# A nanobody against a Leptospira histidine kinase

On this histidine kinase from Leptospira, the nanobody covers a patch made of a β-strand, the loop leading into it and one face of a neighbouring helix. The surface mixes charged side chains with a few leucines.

Target, possibly a single domain of the protein: MRPALRSGQTTGESNDVLRESQNRLRAVALLHEILYESKDLSLISFELYVKKLTDALFQIYQVNREKVSLELNIQEGKVKAEIGMNLALIINELITNSLKHGLANSESGSIRVHFTKENDILILEVSDSGNGLPEESIRKRNPSSLGLSLVESLAKQIGGKINFINQEGACVQLRFPVSA

Starting nanobody: DVQLVESGGGLVQAGGSLRVSCAASGRLSRNILIGWFRQAPGKEREFVAAILFYYNILYYADSVKGRFTISRDSAKNTVYLQMNSLKPEDTAVYYCAAFDEYDDSRYNDESDYDYWGQGTQVTVSS

Structure prediction before any mutation:
Amino acid sequence: MRPALRSGQTTGESNDVLRESQNRLRAVALLHEILYESKDLSLISFELYVKKLTDALFQIYQVNREKVSLELNIQEGKVKAEIGMNLALIINELITNSLKHGLANSESGSIRVHFTKENDILILEVSDSGNGLPEESIRKRNPSSLGLSLVESLAKQIGGKINFINQEGACVQLRFPVSA
Amino acid sequence: DVQLVESGGGLVQAGGSLRVSCAASGRLSRNILIGWFRQAPGKEREFVAAILFYYNILYYADSVKGRFTISRDSAKNTVYLQMNSLKPEDTAVYYCAAFDEYDDSRYNDESDYDYWGQGTQVTVSS
Repeated sequence: MRPALRSGQTTGESNDVLRESQNRLRAVALLHEILYESKDLSLISFELYVKKLTDALFQIYQVNREKVSLELNIQEGKVKAEIGMNLALIINELITNSLKHGLANSESGSIRVHFTKENDILILEVSDSGNGLPEESIRKRNPSSLGLSLVESLAKQIGGKINFINQEGACVQLRFPVSA
Repeated sequence: DVQLVESGGGLVQAGGSLRVSCAASGRLSRNILIGWFRQAPGKEREFVAAILFYYNILYYADSVKGRFTISRDSAKNTVYLQMNSLKPEDTAVYYCAAFDEYDDSRYNDESDYDYWGQGTQVTVSS
């Protein structure tokens, strides 16, 4: 579904809000598309999802793929559909944040998506080579954007904990139980 | 229908650096995954790194993460493996391989790779 644009509503901030809303709808639509194409409707291929989502976002933000790389380390390849909605929106927000803010004034860089399992805990880490997160987000007083607030809410819904870290760029780590 | 030619191997002292190259020719599908495997004497061939060529999506084995960097030049159809902080344990024949039409299956299983180069020797002396 595409929201209608109102005549005369033209600012950079208004265009960003509309774009981000459309990206969230696309993230959900991609999730459903992958579910209906899979042989097991209860599981989602996480690598396929991240690849398709990133392809769409890179097109939207006109990313130069010659200069921006995506590094993947996906050890847990399937995700239960029950938590897929939360993960889809979380990944969408984190990659969007890296593109809009982390790498905004850079023509080159990297985004890393690592998904690993330690015992019964799944660990999702999204990081970039950019400018890092605002200090307020790191101190956990108040996320600097609506997107990061959404990420915290979505993580909580699946029993997860989220950490915001600056290490040569922004790094956001989500830890949640396998059986959320 | 993909041909792979490695180059750049050699002898280097521990702690040093070396770059190997893989020139690809033939018809490269949009989803071609090109990577590096290595085989040390007496050991099985193991995954090192791979790149989804046109998308610039990178994959690394845990043992080389942070030390090795895979990259490519899309105009020259060439993949590079920059190996830094080399250890004697990195001594191996390094093979370039291509997984044609990669579709989100495993990237680190040699049996899924359709095309292989002849290999280039990398020797790290202590």

All structures and binding effects here are computed, not measured in a lab. Numbering runs sequentially along each chain, without an antibody numbering scheme.

The nanobody's CDR2 loop lies along the target's strand, Val68 to Leu72, while CDR3 reaches the helix at Glu47 and Leu48. Each step makes one mutation in the best design so far.

## The strand edge and its surroundings

Step 1. Would the nanobody bind better or worse after L58M, in CDR2?

Result: Far worse, the prediction says. The binder's Leu58 rests against the target's Ser69, and its backbone hydrogen bonds to that of Leu70 and Leu72, as in a β-sheet. With methionine, no reliable binding arrangement emerges. A flexible, unbranched side chain may support this pairing less well.

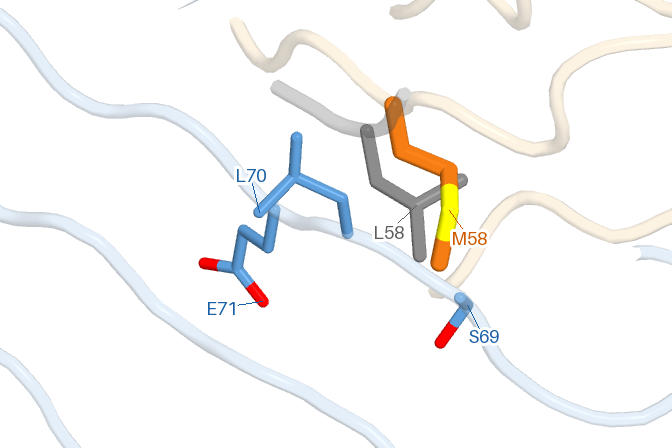
L58M beside the target's Ser69, Leu70 and Glu71, with the old side chain gray, the new one orange and target residues blue. Each close-up shows one of several predicted models, with close polar atoms joined by dashes; the discussion ignores those that don't recur across predictions.

Step 2. If the best design so far acquires Y107V, in CDR3, which way does binding move?

Result: Sharply downward, most likely. The binder's Tyr107 only grazes the target's Glu47, Asn73 and Ile74, yet the valine variant cannot be placed with confidence. Such light contacts don't explain the loss; perhaps the ring helps shape CDR3.

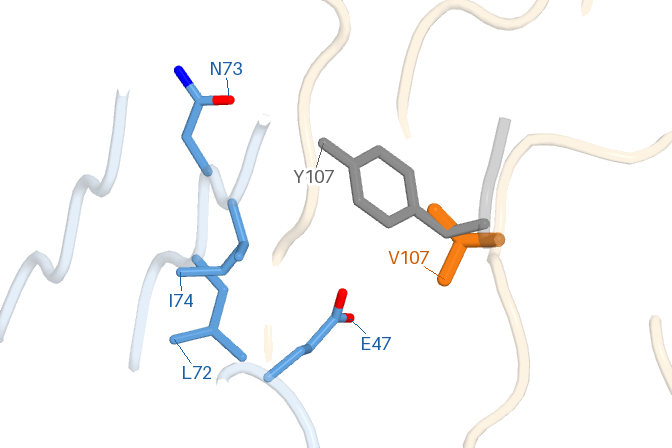
Y107V with the target's Glu47, Leu72, Asn73 and Ile74.

Step 3. Should we expect L58R to boost binding?

Result: No, expect a steep decline. Arginine might seem a match for the target's nearby Glu71, but the modelled complex becomes uncertain. A long, charged side chain seems a poor substitute for leucine's compact fit against Ser69.

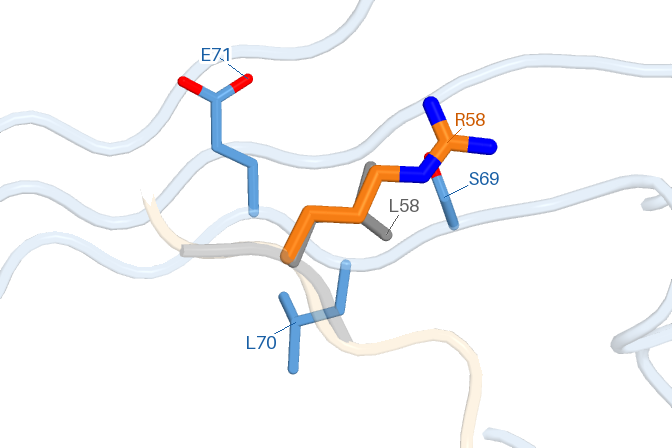
L58R with the target's Ser69, Leu70 and Glu71.

Step 4. After L58S, does the nanobody attach better than before?

Result: No, it is predicted to attach far less well. Serine has the same backbone groups to offer the target's Leu70 and Leu72, but no convincing complex forms. It probably leaves too little side chain against Ser69.

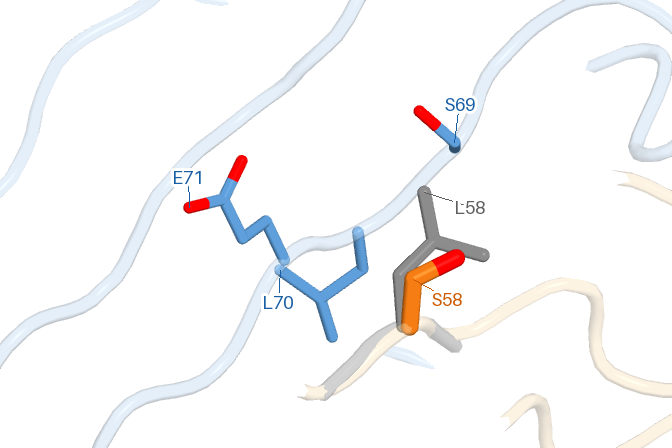
L58S laid onto the earlier design's pose, with the target's Ser69, Leu70 and Glu71.

## CDR2 facing the helix

Step 5. Is binding better or worse after Y55F, in CDR2?

Result: Much worse, according to the model. The binder's Tyr55 brushes the target's Asp55 and Arg65. Phenylalanine removes only the hydroxyl, yet the binding position becomes unclear. A polar tip may matter beside these charges, though the faint contacts don't establish that.

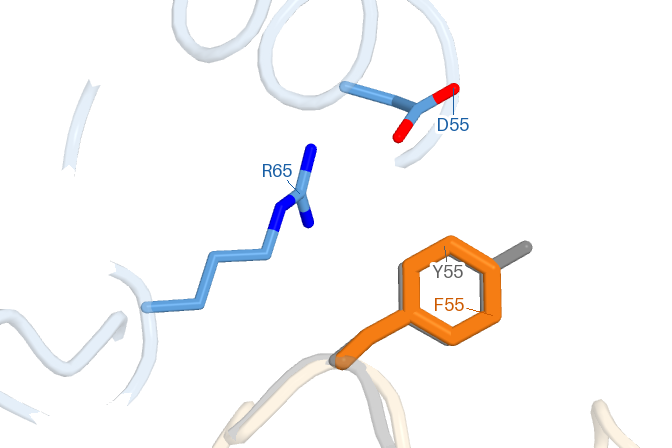
Y55F laid onto the earlier design's pose, with the target's Asp55 and Arg65.

Step 6. Suppose the mutation is Y55G instead: where does binding go?

Result: Far down, in all likelihood. Glycine leaves no side chain to face the target's Asp55 and Arg65, and again there is no dependable complex. It also lacks a polar tip, and may loosen the loop.

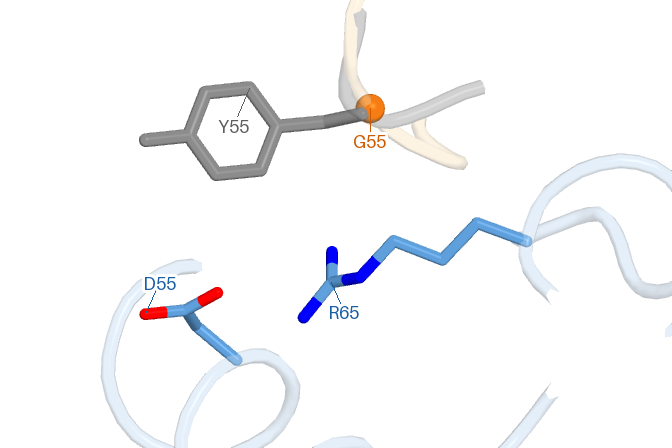
Y55G laid onto the earlier design's pose, with the target's Asp55 and Arg65.

Step 7. Is I57L, also in CDR2, likely to strengthen binding?

Result: No, a large drop is expected. The binder's Ile57 nestles among the target's Lys51, Leu70 and Leu72, between helix and strand. Leucine is equally large and similarly greasy, but yields no settled arrangement. Isoleucine branches closer to the backbone, which favors strands and may fit this spot better.

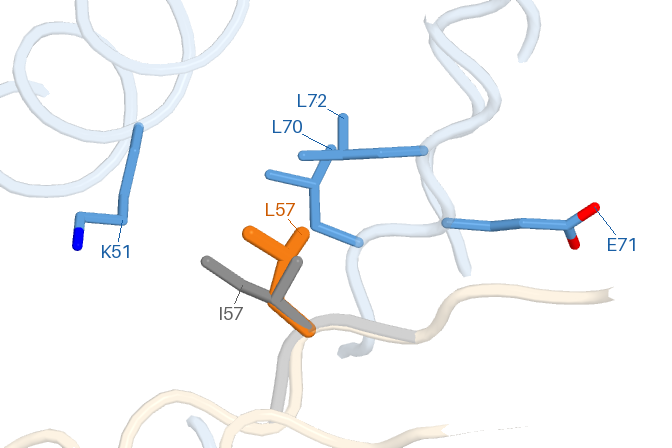
I57L laid onto the earlier design's pose, with the target's Lys51, Leu70, Glu71 and Leu72.

## The CDR3 loop

Step 8. Does D112E, in CDR3, help the nanobody attach?

Result: Yes, it is predicted to attach better, and D112E is carried forward. Neither aspartate nor the longer glutamate keeps steady contact with the target. Elsewhere, the binder's Leu52 now meets the target's Lys51, and its Ser105 gains a backbone hydrogen bond to Glu47. The effect looks indirect, perhaps a shift in how CDR3 sits.

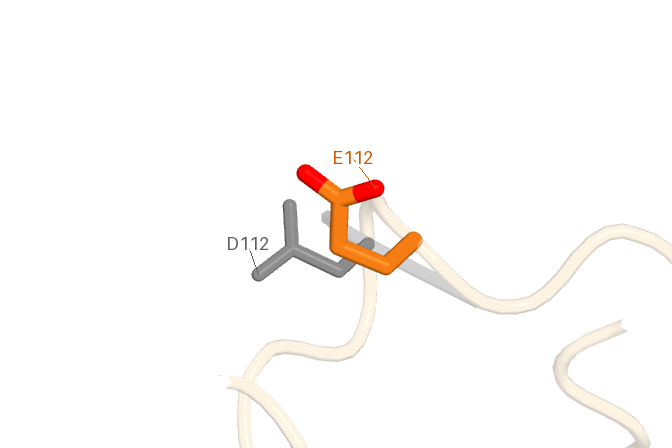
D112E, with no target residue close enough to draw.

Step 9. Would binding be better or worse with D104W, in the same loop?

Result: Far worse, by prediction. The binder's Asp104 lightly touches the target's Glu47 and Leu48. Tryptophan could in principle cover that leucine, but the model finds no trustworthy fit. The big ring may crowd the helix or disturb the loop.

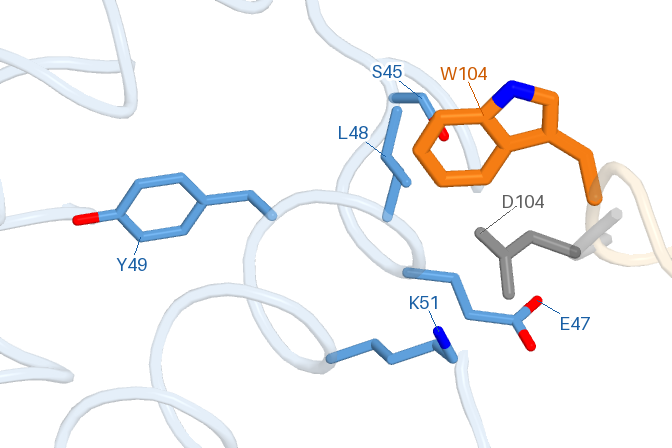
D104W laid onto the earlier design's pose, with the target's Ser45, Glu47, Leu48, Tyr49 and Lys51.

## Along the paired strands

Step 10. If the best design so far takes on L58D, which way does binding move?

Result: Steeply downward, most likely. Leucine's contact with the target's Ser69 and its backbone pairing give way to an uncertain complex. Aspartate is a poor strand former and brings negative charge near Glu71. With methionine, arginine and serine also faring badly, leucine's particular shape seems important.

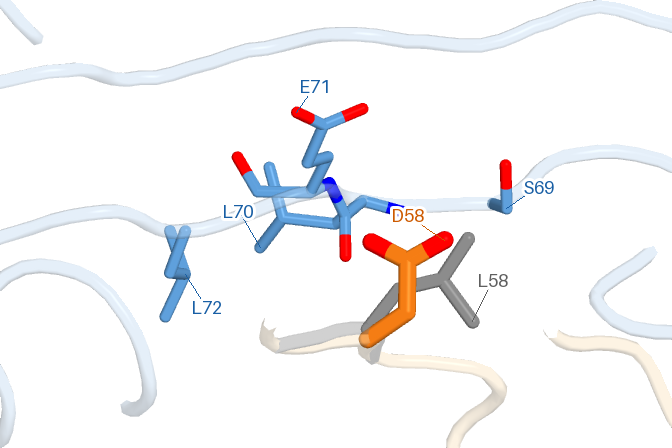
L58D laid onto the earlier design's pose, with the target's Ser69, Leu70, Glu71 and Leu72.

Step 11. Should we expect a boost from Y59D, next door in CDR2?

Result: No, expect a large decline. The binder's Tyr59 hydrogen bonds to the target's Glu47 and lies against both it and Leu72. The aspartate variant has no reliable placement, plausibly because it loses the ring and sets one acid near another.

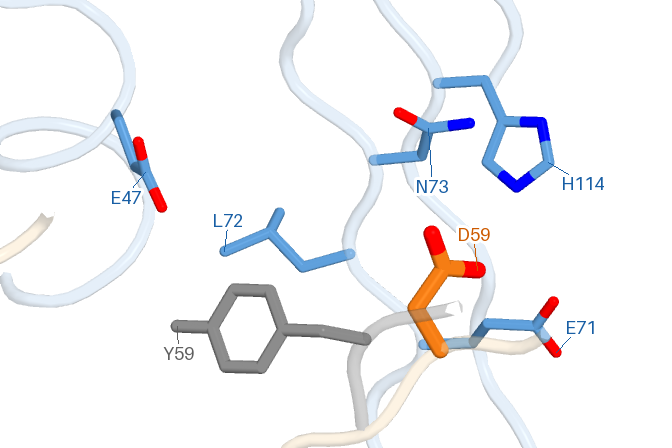
Y59D with the target's Glu47, Glu71, Leu72, Asn73 and His114.

## Around the target's Arg65 and Lys51

Step 12. After Y54A, in CDR2, does the nanobody attach better?

Result: Yes, the model has it attaching better, so Y54A joins D112E. Tyrosine and alanine both only skim the target's Arg65. The binder's Asp103 gains a backbone hydrogen bond to the target's Lys51, while its Leu52 loses contact with that lysine. Removing a largely idle ring may let the loops resettle.

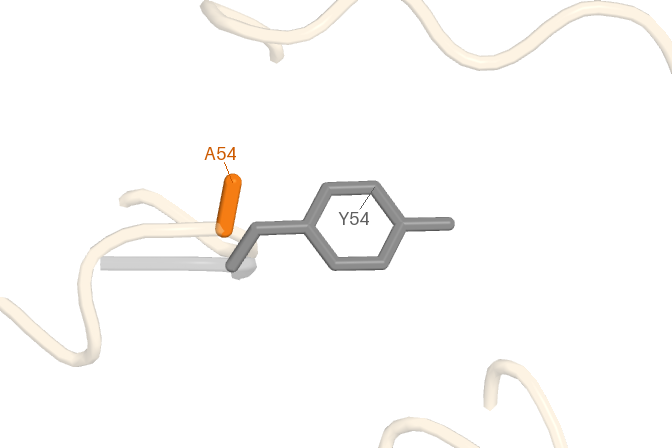
Y54A, with no target residue near enough to be shown.

Step 13. Would the nanobody bind better or worse after Y55K?

Result: Better, the prediction says, and the mutation stays. By now the binder's Tyr55 rests on the target's Asp55 and has a backbone hydrogen bond to Arg65. Lysine keeps both, adds a salt bridge to Asp55 and leans against Arg65. The binder's Leu58 also gains contact with the target's Glu71.

Tyrosine and lysine share a long reach and a polar tip, which may set them apart from phenylalanine and glycine, although those were tried on the starting design.

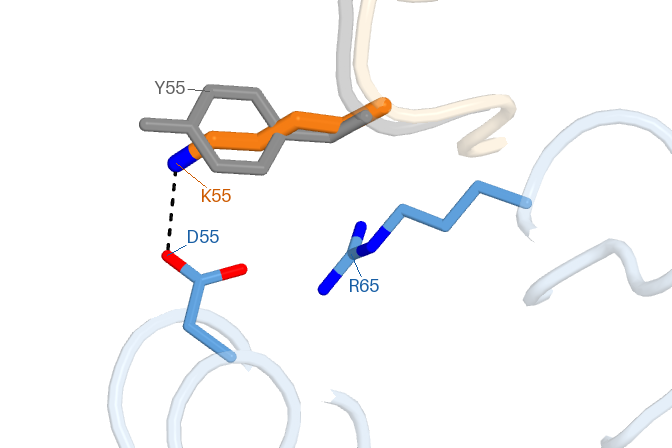
Y55K with the target's Asp55 and Arg65.

Step 14. With D103K added in CDR3, where does binding go?

Result: Probably nowhere; it stays about level, and Asp103 is kept. Both residues make the same backbone hydrogen bond to the target's Lys51. That link doesn't need the binder's side chain, which may be why reversing the charge matters so little.

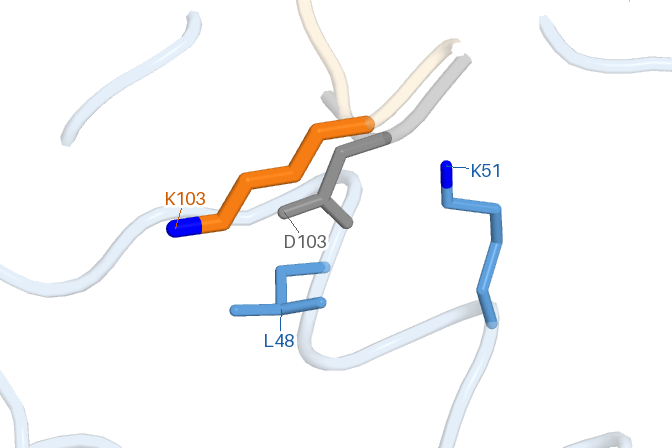
D103K with the target's Leu48 and Lys51.

Step 15. Is N56G, in CDR2, likely to boost binding?

Result: No, a steep fall is expected. The binder's Asn56 hydrogen bonds to the backbone of the target's Arg65 and Val68, touches Ser69 and pairs its own backbone with Leu70. Glycine gives no well-defined complex, presumably because it drops the side-chain bonds and adds flexibility.

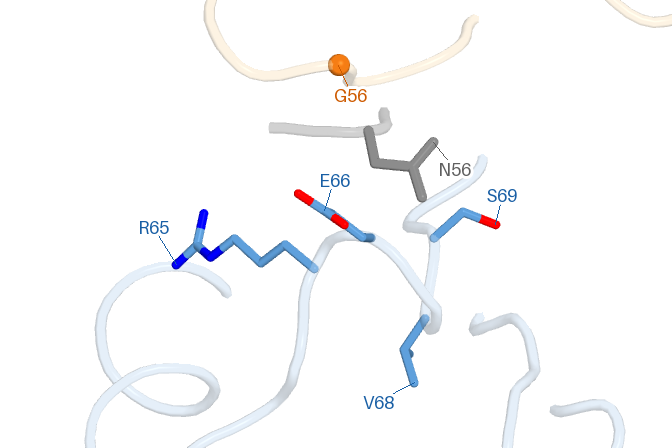
N56G with the target's Arg65, Glu66, Val68 and Ser69.

## What this target wants

The best design overall carries Y54A+Y55K+D112E. It is predicted to bind far better than the start, with a confidently modelled interface.

Final nanobody: DVQLVESGGGLVQAGGSLRVSCAASGRLSRNILIGWFRQAPGKEREFVAAILFAKNILYYADSVKGRFTISRDSAKNTVYLQMNSLKPEDTAVYYCAAFDEYDDSRYNDESEYDYWGQGTQVTVSS

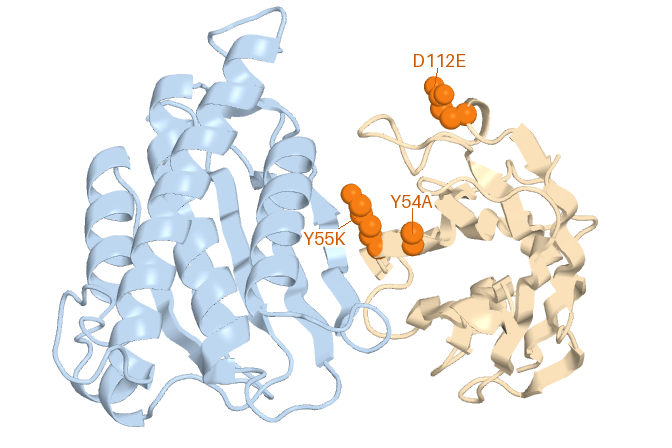
The final complex, with the target pale blue, the binder pale orange and the side chains that differ from the start as orange spheres.

The predictions favor a CDR2 that pairs with the target's strand at Leu70 and Leu72. In the binder, that means Asn56 for bonds to the target's backbone, β-branched Ile57 between helix and strand, leucine at 58, and Tyr59 to reach Glu47. Lysine at 55 complements the target's Asp55.

Around this core, the binder's Tyr102 bonds to the target's Glu47, and framework residues Arg72 and Ser74 engage Glu66, though none of these was varied. The modelled gains also favor a small residue at binder position 54 and glutamate at 112, while 103 accepts either aspartate or lysine.

The predictions argue against swaps at binder positions 56 to 59, even conservative ones, and against phenylalanine or glycine at 55, tryptophan at 104 and valine at 107. Light contact with this target is no guarantee that a residue is free to change.